A phenylalanine on a helix of the target, a bacterial IrrE N-terminal-like domain-containing protein, offered its aromatic ring to the binder at a site made of helices, loops and a strand. The binder was a nanobody of 125 residues, numbered here sequentially along its chain rather than by an antibody scheme. All the structures and outcomes described came from computational prediction, and none was tested in the laboratory.

Target sequence: MGYYEKGIALELAKKFQTTNPFEIAEHLKIHVFYKNLHPSIMGFYKNYEGNQYICINENLNAQEQIITCSHELGHCLMHKDVNTPFLRTNTFLSVDKFERQANLFAVELLVPDENWHAYATELITINAISKHTGIPEDLLLLKYKKLSRFLV

Starting nanobody sequence: QVQLVESGGGLVQTGGSLRLSCAASGRTDRIFTMGWFRQAPGKEREFVSSITSYGGSTFYANSVKGRFTISRDNAKNTVYLQMNSLKAEDTAVYYCAAIVRYNDRFSDPSYIDYWGQGTQVTVSS

Folding the sequences together gives this model.
């Protein structure tokens, strides 16, 4: 259900008083850098000789950078030896467990429960929330799938 | 390409207020942080304030804390600097600045990706 990923995201946000994944990475001494990568690659994570690195494709827009950094931060925290690049795709509903967990961590970090309550009273659809926040609909749905099920 | 256009500068008396605007155009979706620098004659360009596009975090130079407020209108891709309790030492050309990637060194002008043309603020007694 995503409780593990959510717990980690909430703990970090409280500890460092921020939900900005770049600021969290800095506090954790994770090295973030930019590189010109193929357009299909958002970024990647690497653990090398005890140091953790996040590479972000320098061609991404600001929201894509935030999402990518959040996703790779999830790998830094939960998946020390993952070396699969984060690919530009049309869905965040991955069949790969580690990618799904990283996406769950990202959405829990970027959309805390308190923000959801505000959105539920002002914005009535996932599409409207996506347009307001800049977060893709299928990433939002990882967190709010349960609510969508009740509305069937 | 990002283009930045400042407005709202002018002449004001000590203790007065001004509101600067910086309108961004072009690839504004790439902008990670926007902010303001200023440069008095014969001095180096110095950081004044910044605001992030995601999260809306604000930062201020110590010399302006409590007097200046930065804000952002996302719909207009415009950043504002409300300057209150102006002093003679606030006289400078104010430059809008933007970066298109995370950089914790926004206060260093050498790390800025885009600059506006500047707008003059003159505070007289």
């Amino acid at each position: 259900m995503g409780y593990y990923e959510k717990g980690i995201a909430l703990e970090l946000a409280k500890k460092f008083q921020t939900t900005n994944p770049f600021e969290i990475a800095e506090h954790l001494k994770i090295h973030v850098f930019y590189k010109n990568l193929h357009p299909s690659i958002m970024g990647f994570y690497k653990n090398y000789e005890g140091n953790q690195y996040i590479c972000i494709n320098e061609n991404l827009n600001a929201q894509e950078q935030i999402i990518t950094c959040s996703h790779e931060l999830g790998h830094c925290l939960m998946h020390k030896d993952v070396n699969t690049p984060f690919l530009r795709t049309n869905t965040f509903l991955s069949v790969d467990k580690f990618e799904r967990q990283a996406n769950l961590f990202a959405v829990e970090l970027l959309v805390p429960d308190e923000n959801w309550h505000a959105y539920a009273t002002e914005l009535i659809t996932i599409n409207a929330i996506s347009k307001h926040t800049g977060i893709p609909e299928d990433l939002l749905l990882l967190k709010y799938k349960k609510l969508s099920r009740f509305l069937v | 390409q990002v283009q930045l256009v400042e407005s709202g500068g002018g002449l004001v008396q000590t203790g007065g207020s001004l509101r600067l605007s910086c309108a961004a155009s072009g690839r504004t979706d790439r902008i990670f942080t926007m902010g303001w620098f200023r440069q008095a004659p014969g001095k180096e360009r110095e950081f004044v304030s910044s605001i992030t596009s995601y999260g809306g975090s604000t930062f201020y130079a110590n010399s302006v804390k409590g007097r200046f407020t930065i804000s952002r209108d996302n719909a207009k891709n415009t950043v504002y600097l409300q300057m209150n309790s102006l002093k003679a030492e606030d006289t400078a050309v104010y430059y809008c600045a933007a970066i298109v990637r995370y950089n914790d060194r926004f206060s260093d002008p050498s790390y800025i990706d885009y600059w506006g043309q500047g707008t003059q603020v003159t505070v007289s007694s």

That phenylalanine was the target's Phe22, followed along its helix by the acidic Glu23 and Glu26. Another helix supplied Ala62, Gln65 and Ile66, and the strand supplied Tyr34. The nanobody met this surface with its binding loops, CDR1, CDR2 and CDR3, and its CDR1 residue Asp29 lay against the target's Asn61 while sharing a backbone hydrogen bond with Ala62. Each design made one change to the template, meaning the best binder so far, and was judged against it.

The first design changed the binder's Ile31 to His, at a CDR1 position that only grazed the target's Ala62. Where this change was made, predicted affinity fell steeply. No reliable bound arrangement emerged. So light a contact did not explain the loss, though the isoleucine may have helped to shape its own loop.

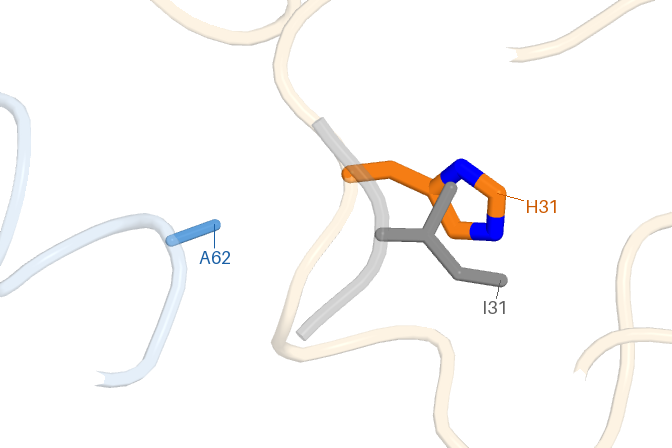
The binder's Ile31 to His change beside the target's Ala62, with the old side chain in gray, the new one in orange and target residues in blue. Throughout, dashed lines are the polar contacts of just the one model drawn; the description keeps to bonds found in a majority of the models.

The next change was Phe32 to Trp. This CDR1 phenylalanine rested against the target's Phe22, Ala62, Gln65 and Ile66. The variant was predicted to bind less well and was dropped. It could not be placed on the target with confidence, perhaps because the larger indole ring did not fit the space between the helices.

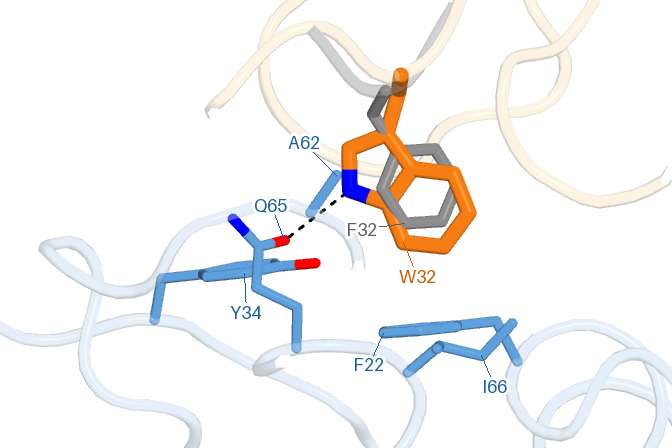
Phe32 to Trp, with the target's Phe22, Tyr34, Ala62, Gln65 and Ile66.

In CDR3, Tyr102 was changed to Ile. The tyrosine lay against the target's Phe22, hydrogen-bonded to Glu26 and made a backbone hydrogen bond to Tyr34. This change greatly decreased the binder's predicted affinity, and its position on the target became uncertain. Isoleucine is hydrophobic but has neither a flat ring nor a hydroxyl, so it probably could not reproduce the tyrosine's mixture of packing and polar contact.

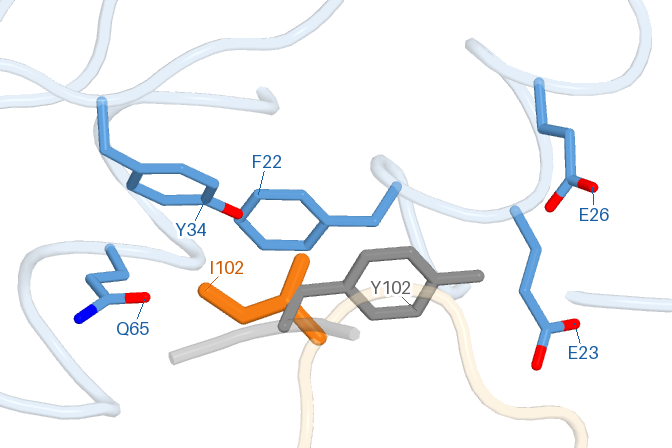
Tyr102 to Ile, with the target's Phe22, Glu23, Glu26, Tyr34 and Gln65.

The CDR3 residue Val100, which hydrogen-bonded through its backbone to the target's Gln65, was changed to Gln. Carrying this change, the binder was expected to attach less firmly. The backbone bond survived, so the contacts gave no reason for the decline. The branched valine may have supported the loop better than a long, flexible side chain could.

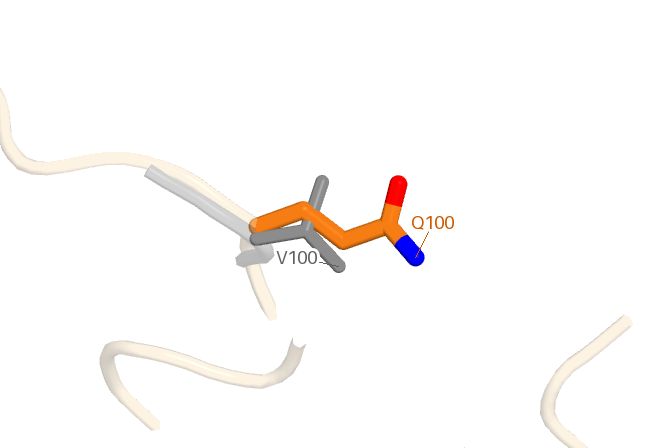
Val100 to Gln, with no target residue near enough to be drawn.

Another design changed Arg101 to Tyr. This CDR3 arginine lay along the target's Tyr34 and formed a salt bridge with Glu58. The change appeared highly detrimental to predicted binding, and no dependable model of the complex was obtained. A tyrosine might in principle stack on another tyrosine, but it lacks the arginine's positive charge and flexible reach, either of which may have mattered.

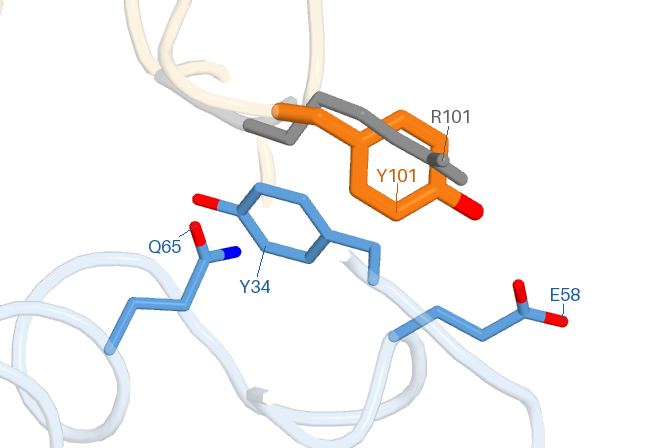
Arg101 to Tyr, with the target's Tyr34, Glu58 and Gln65.

In CDR2, Tyr54 was changed to Leu. Its ring covered the target's hydrophobic Ile66 and Leu110. With leucine in place, predicted binding fell. The new side chain leaned on the target's Gln63 instead, and the binder's Tyr102 lost its hydrogen bonds to Glu26 and Tyr34. Hydrophobic character alone was apparently insufficient, and the broad ring may have helped to seat the other loops as well.

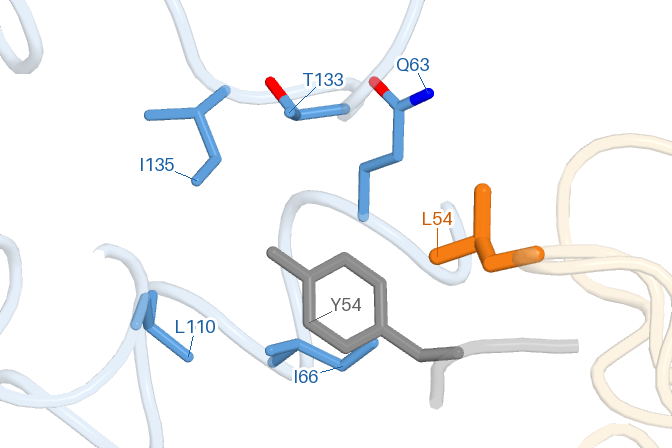
Tyr54 to Leu, with the target's Gln63, Ile66, Leu110, Thr133 and Ile135.

The binder's Tyr102, with its contacts to Phe22, Glu26 and Tyr34, was next changed to Arg. Where arginine was introduced, computed affinity declined. The arginine lay against the target's Phe22, Tyr34 and Gln65, hydrogen-bonded to Gln65 and made a backbone hydrogen bond to Asn20, but formed no salt bridge with Glu26. The whole binder shifted: its Gly55 gained hydrogen bonds to the target's Tyr119 and Thr133, and its Asn74 to the backbone of His132, while its Arg101 left Tyr34 and its Asp104 moved away from Glu26. The new bonds evidently did not make up for the original fit, which seemed to depend on the tyrosine.

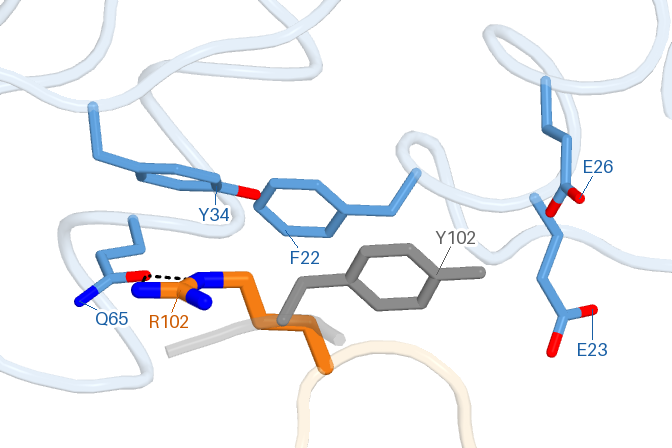
Tyr102 to Arg, with the target's Phe22, Glu23, Glu26, Tyr34 and Gln65.

A change of Arg101 to Glu reversed the charge of the binder residue that met the target's Tyr34 and Glu58. This variant was predicted to bind far worse, and no trustworthy bound structure was found. Repulsion from Glu58 was a plausible contributor. Since neutral tyrosine had fared badly too, however, the loss of the arginine itself was the simpler explanation.

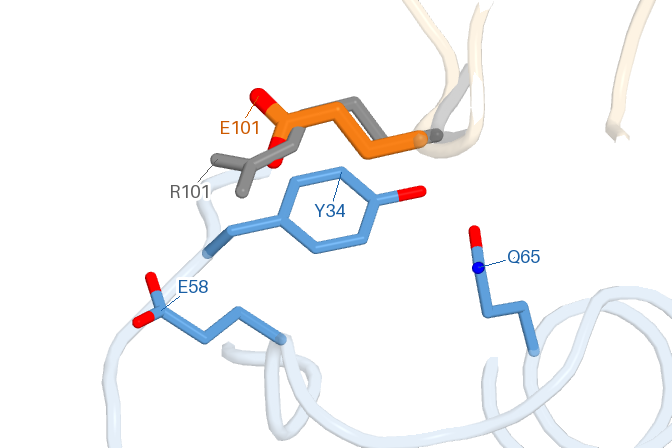
Arg101 to Glu, laid onto the earlier design's pose, with the target's Tyr34, Glu58 and Gln65.

Phe59, a CDR2 residue that just brushed the target's Glu23, was changed to Asn. This change left the binder's predicted affinity about the same, and the template was retained. The asparagine made no lasting contact, although the binder's Arg30 gained a hydrogen bond to the backbone of the target's Glu58. The ring had probably contributed little at the rim of the interface.

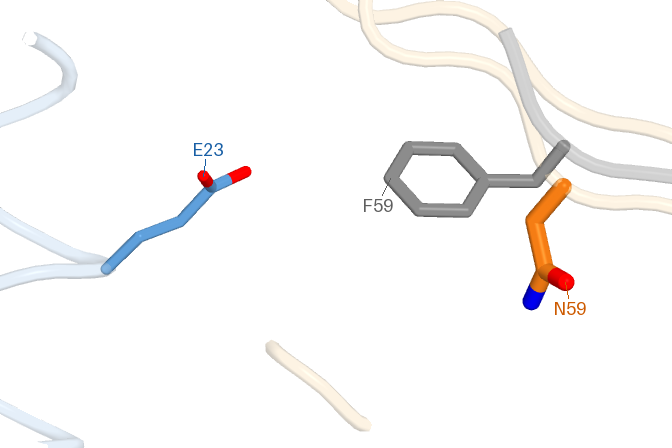
Phe59 to Asn, with the target's Glu23.

The binder's Ile31, in glancing contact with the target's Ala62, was then changed to Trp. Carrying tryptophan, the binder was expected to attach far less firmly, and its placement was again uncertain. Both a polar ring and a large hydrophobic one had now fared badly here, which suggested that CDR1 needed the shape of isoleucine for its own structure.

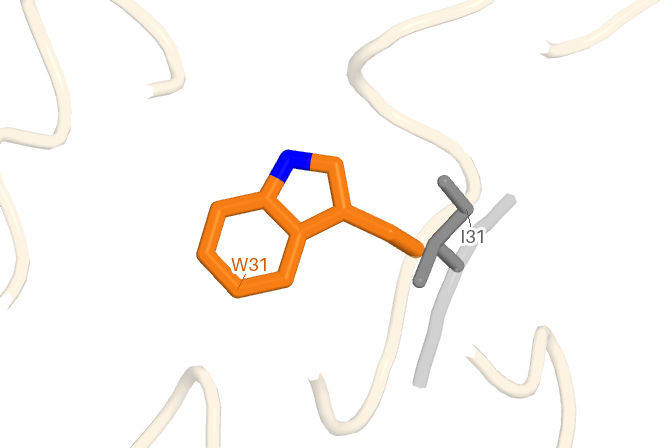
Ile31 to Trp, with no target residue within drawing range.

The following design changed Ile99 to Thr, at a CDR3 position without any persistent target contact. The change appeared beneficial to predicted binding, and this design became the template. Threonine made no regular contact either, so the gain had no direct explanation at the interface. It keeps isoleucine's branching near the backbone while being smaller and more polar, and may have let the loop settle more favorably.

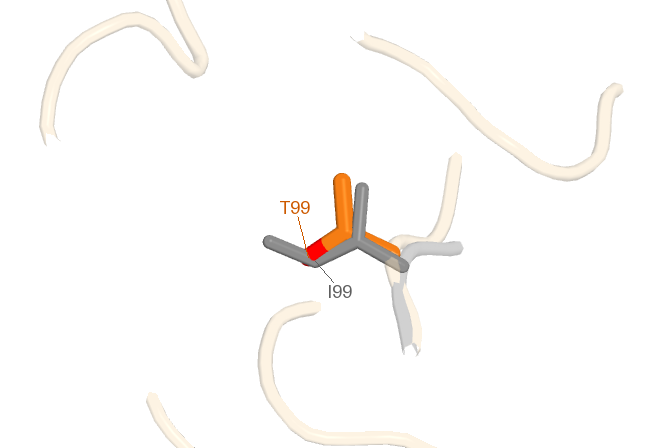
Ile99 to Thr, with no target residue close enough to appear.

On this template, Tyr54 was changed to Gly. The binder's tyrosine now hydrogen-bonded to the target's Thr19 and rested on Thr19, Asn20, Ile66 and Leu110. With glycine in place, modelled binding weakened. Only faint contacts with Thr19, Asn20 and Ile66 remained. Together with the leucine result, this suggested that the position needed a side chain able to span both the hydrophobic patch and its polar border.

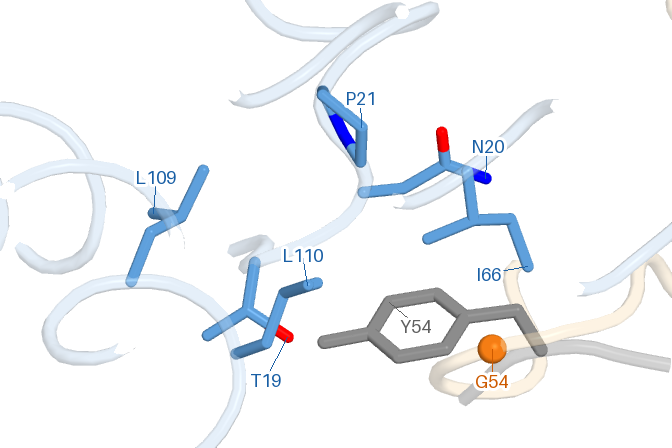
Tyr54 to Gly, with the target's Thr19, Asn20, Pro21, Ile66, Leu109 and Leu110.

Also in CDR2, Ser57 was changed to Asn. The serine had only a slight contact with the target's Glu23. Where this change was made, predicted affinity dropped sharply. The asparagine did hydrogen-bond to Glu23, but the binder's Tyr54 lost its hydrogen bond to Thr19 and its contact with Asn20. The larger side chain probably gained its bond at the cost of dislodging a more valuable neighbor.

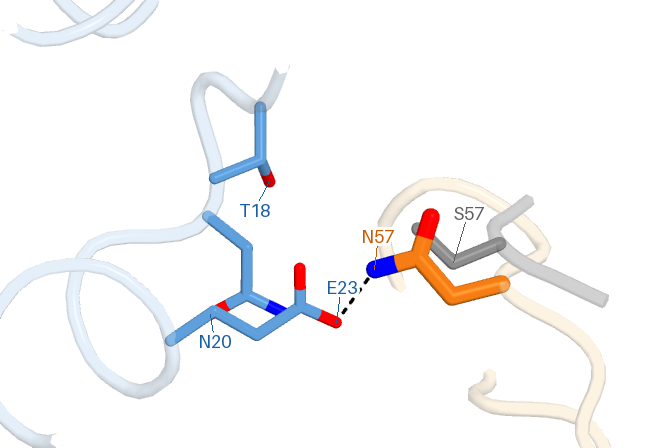
Ser57 to Asn, with the target's Thr18, Asn20 and Glu23.

The CDR3 residue Asp104 was changed to Pro. The aspartate lay against the target's Glu26, bringing like charges close together. This variant was predicted to bind better and was kept as the template, with Thr99 carried along. Proline preserved the contact with Glu26 without the negative charge. Relief of repulsion was the likely reason, although proline's stiffening of the loop could also have helped.

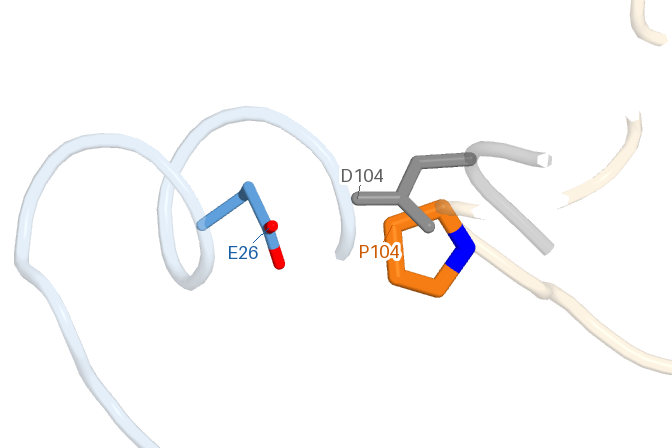
Asp104 to Pro, with the target's Glu26.

With Thr99 and Pro104 present, Phe32 was changed to Thr. The binder's phenylalanine still touched the target's Phe22, Ala62, Gln65 and Ile66. This change increased predicted affinity and was adopted. Threonine met only Ala62, but the binder's Tyr102 now reached Ile66. Considering the poorer result with tryptophan, the likely lesson was that bulk at position 32 crowded the interface, and that a smaller residue gave Tyr102 room.

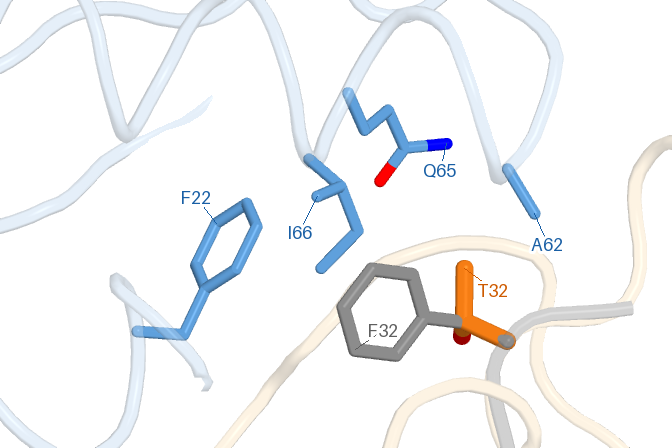
Phe32 to Thr, with the target's Phe22, Ala62, Gln65 and Ile66.

The best design overall thus combined Ile99 to Thr, Asp104 to Pro and Phe32 to Thr. It was predicted to bind far better than the starting nanobody, and its interface was modelled with confidence.

Final nanobody sequence: QVQLVESGGGLVQTGGSLRLSCAASGRTDRITTMGWFRQAPGKEREFVSSITSYGGSTFYANSVKGRFTISRDNAKNTVYLQMNSLKAEDTAVYYCAATVRYNPRFSDPSYIDYWGQGTQVTVSS

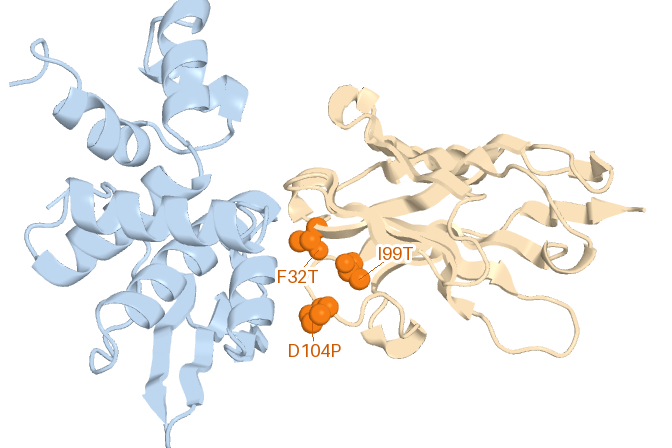
The whole final complex, with the target in pale blue, the binder in pale orange and the side chains that differ from the start as orange spheres.

Taken together, the predictions favored an interface carried by the binder's Tyr54, Arg101 and Tyr102. Tyr54 covered the target's Ile66 and Leu110 and hydrogen-bonded to Thr19 and Asn20, while Tyr102 lay on Phe22 and Ile66 and bonded through its backbone to Tyr34. Arginine was preferred against Tyr34, even though its salt bridge to Glu58, like the bond from Tyr102 to Glu26, was absent from the final model. The binder's Asp29 and Val100 added backbone hydrogen bonds to Ala62 and Gln65.

Around this core, the predictions favored compact side chains in the binder: threonine at 32 and 99, uncharged proline at 104, and serine at 57, which hydrogen-bonded to the target's Glu23 in the final model. Position 59 tolerated a polar replacement. They argued against negative charge beside the target's Glu26 or Glu58, against extra bulk at binder positions 32 and 57, and against treating Ile31 or Val100 as free to vary merely because their side chains made little contact with the target.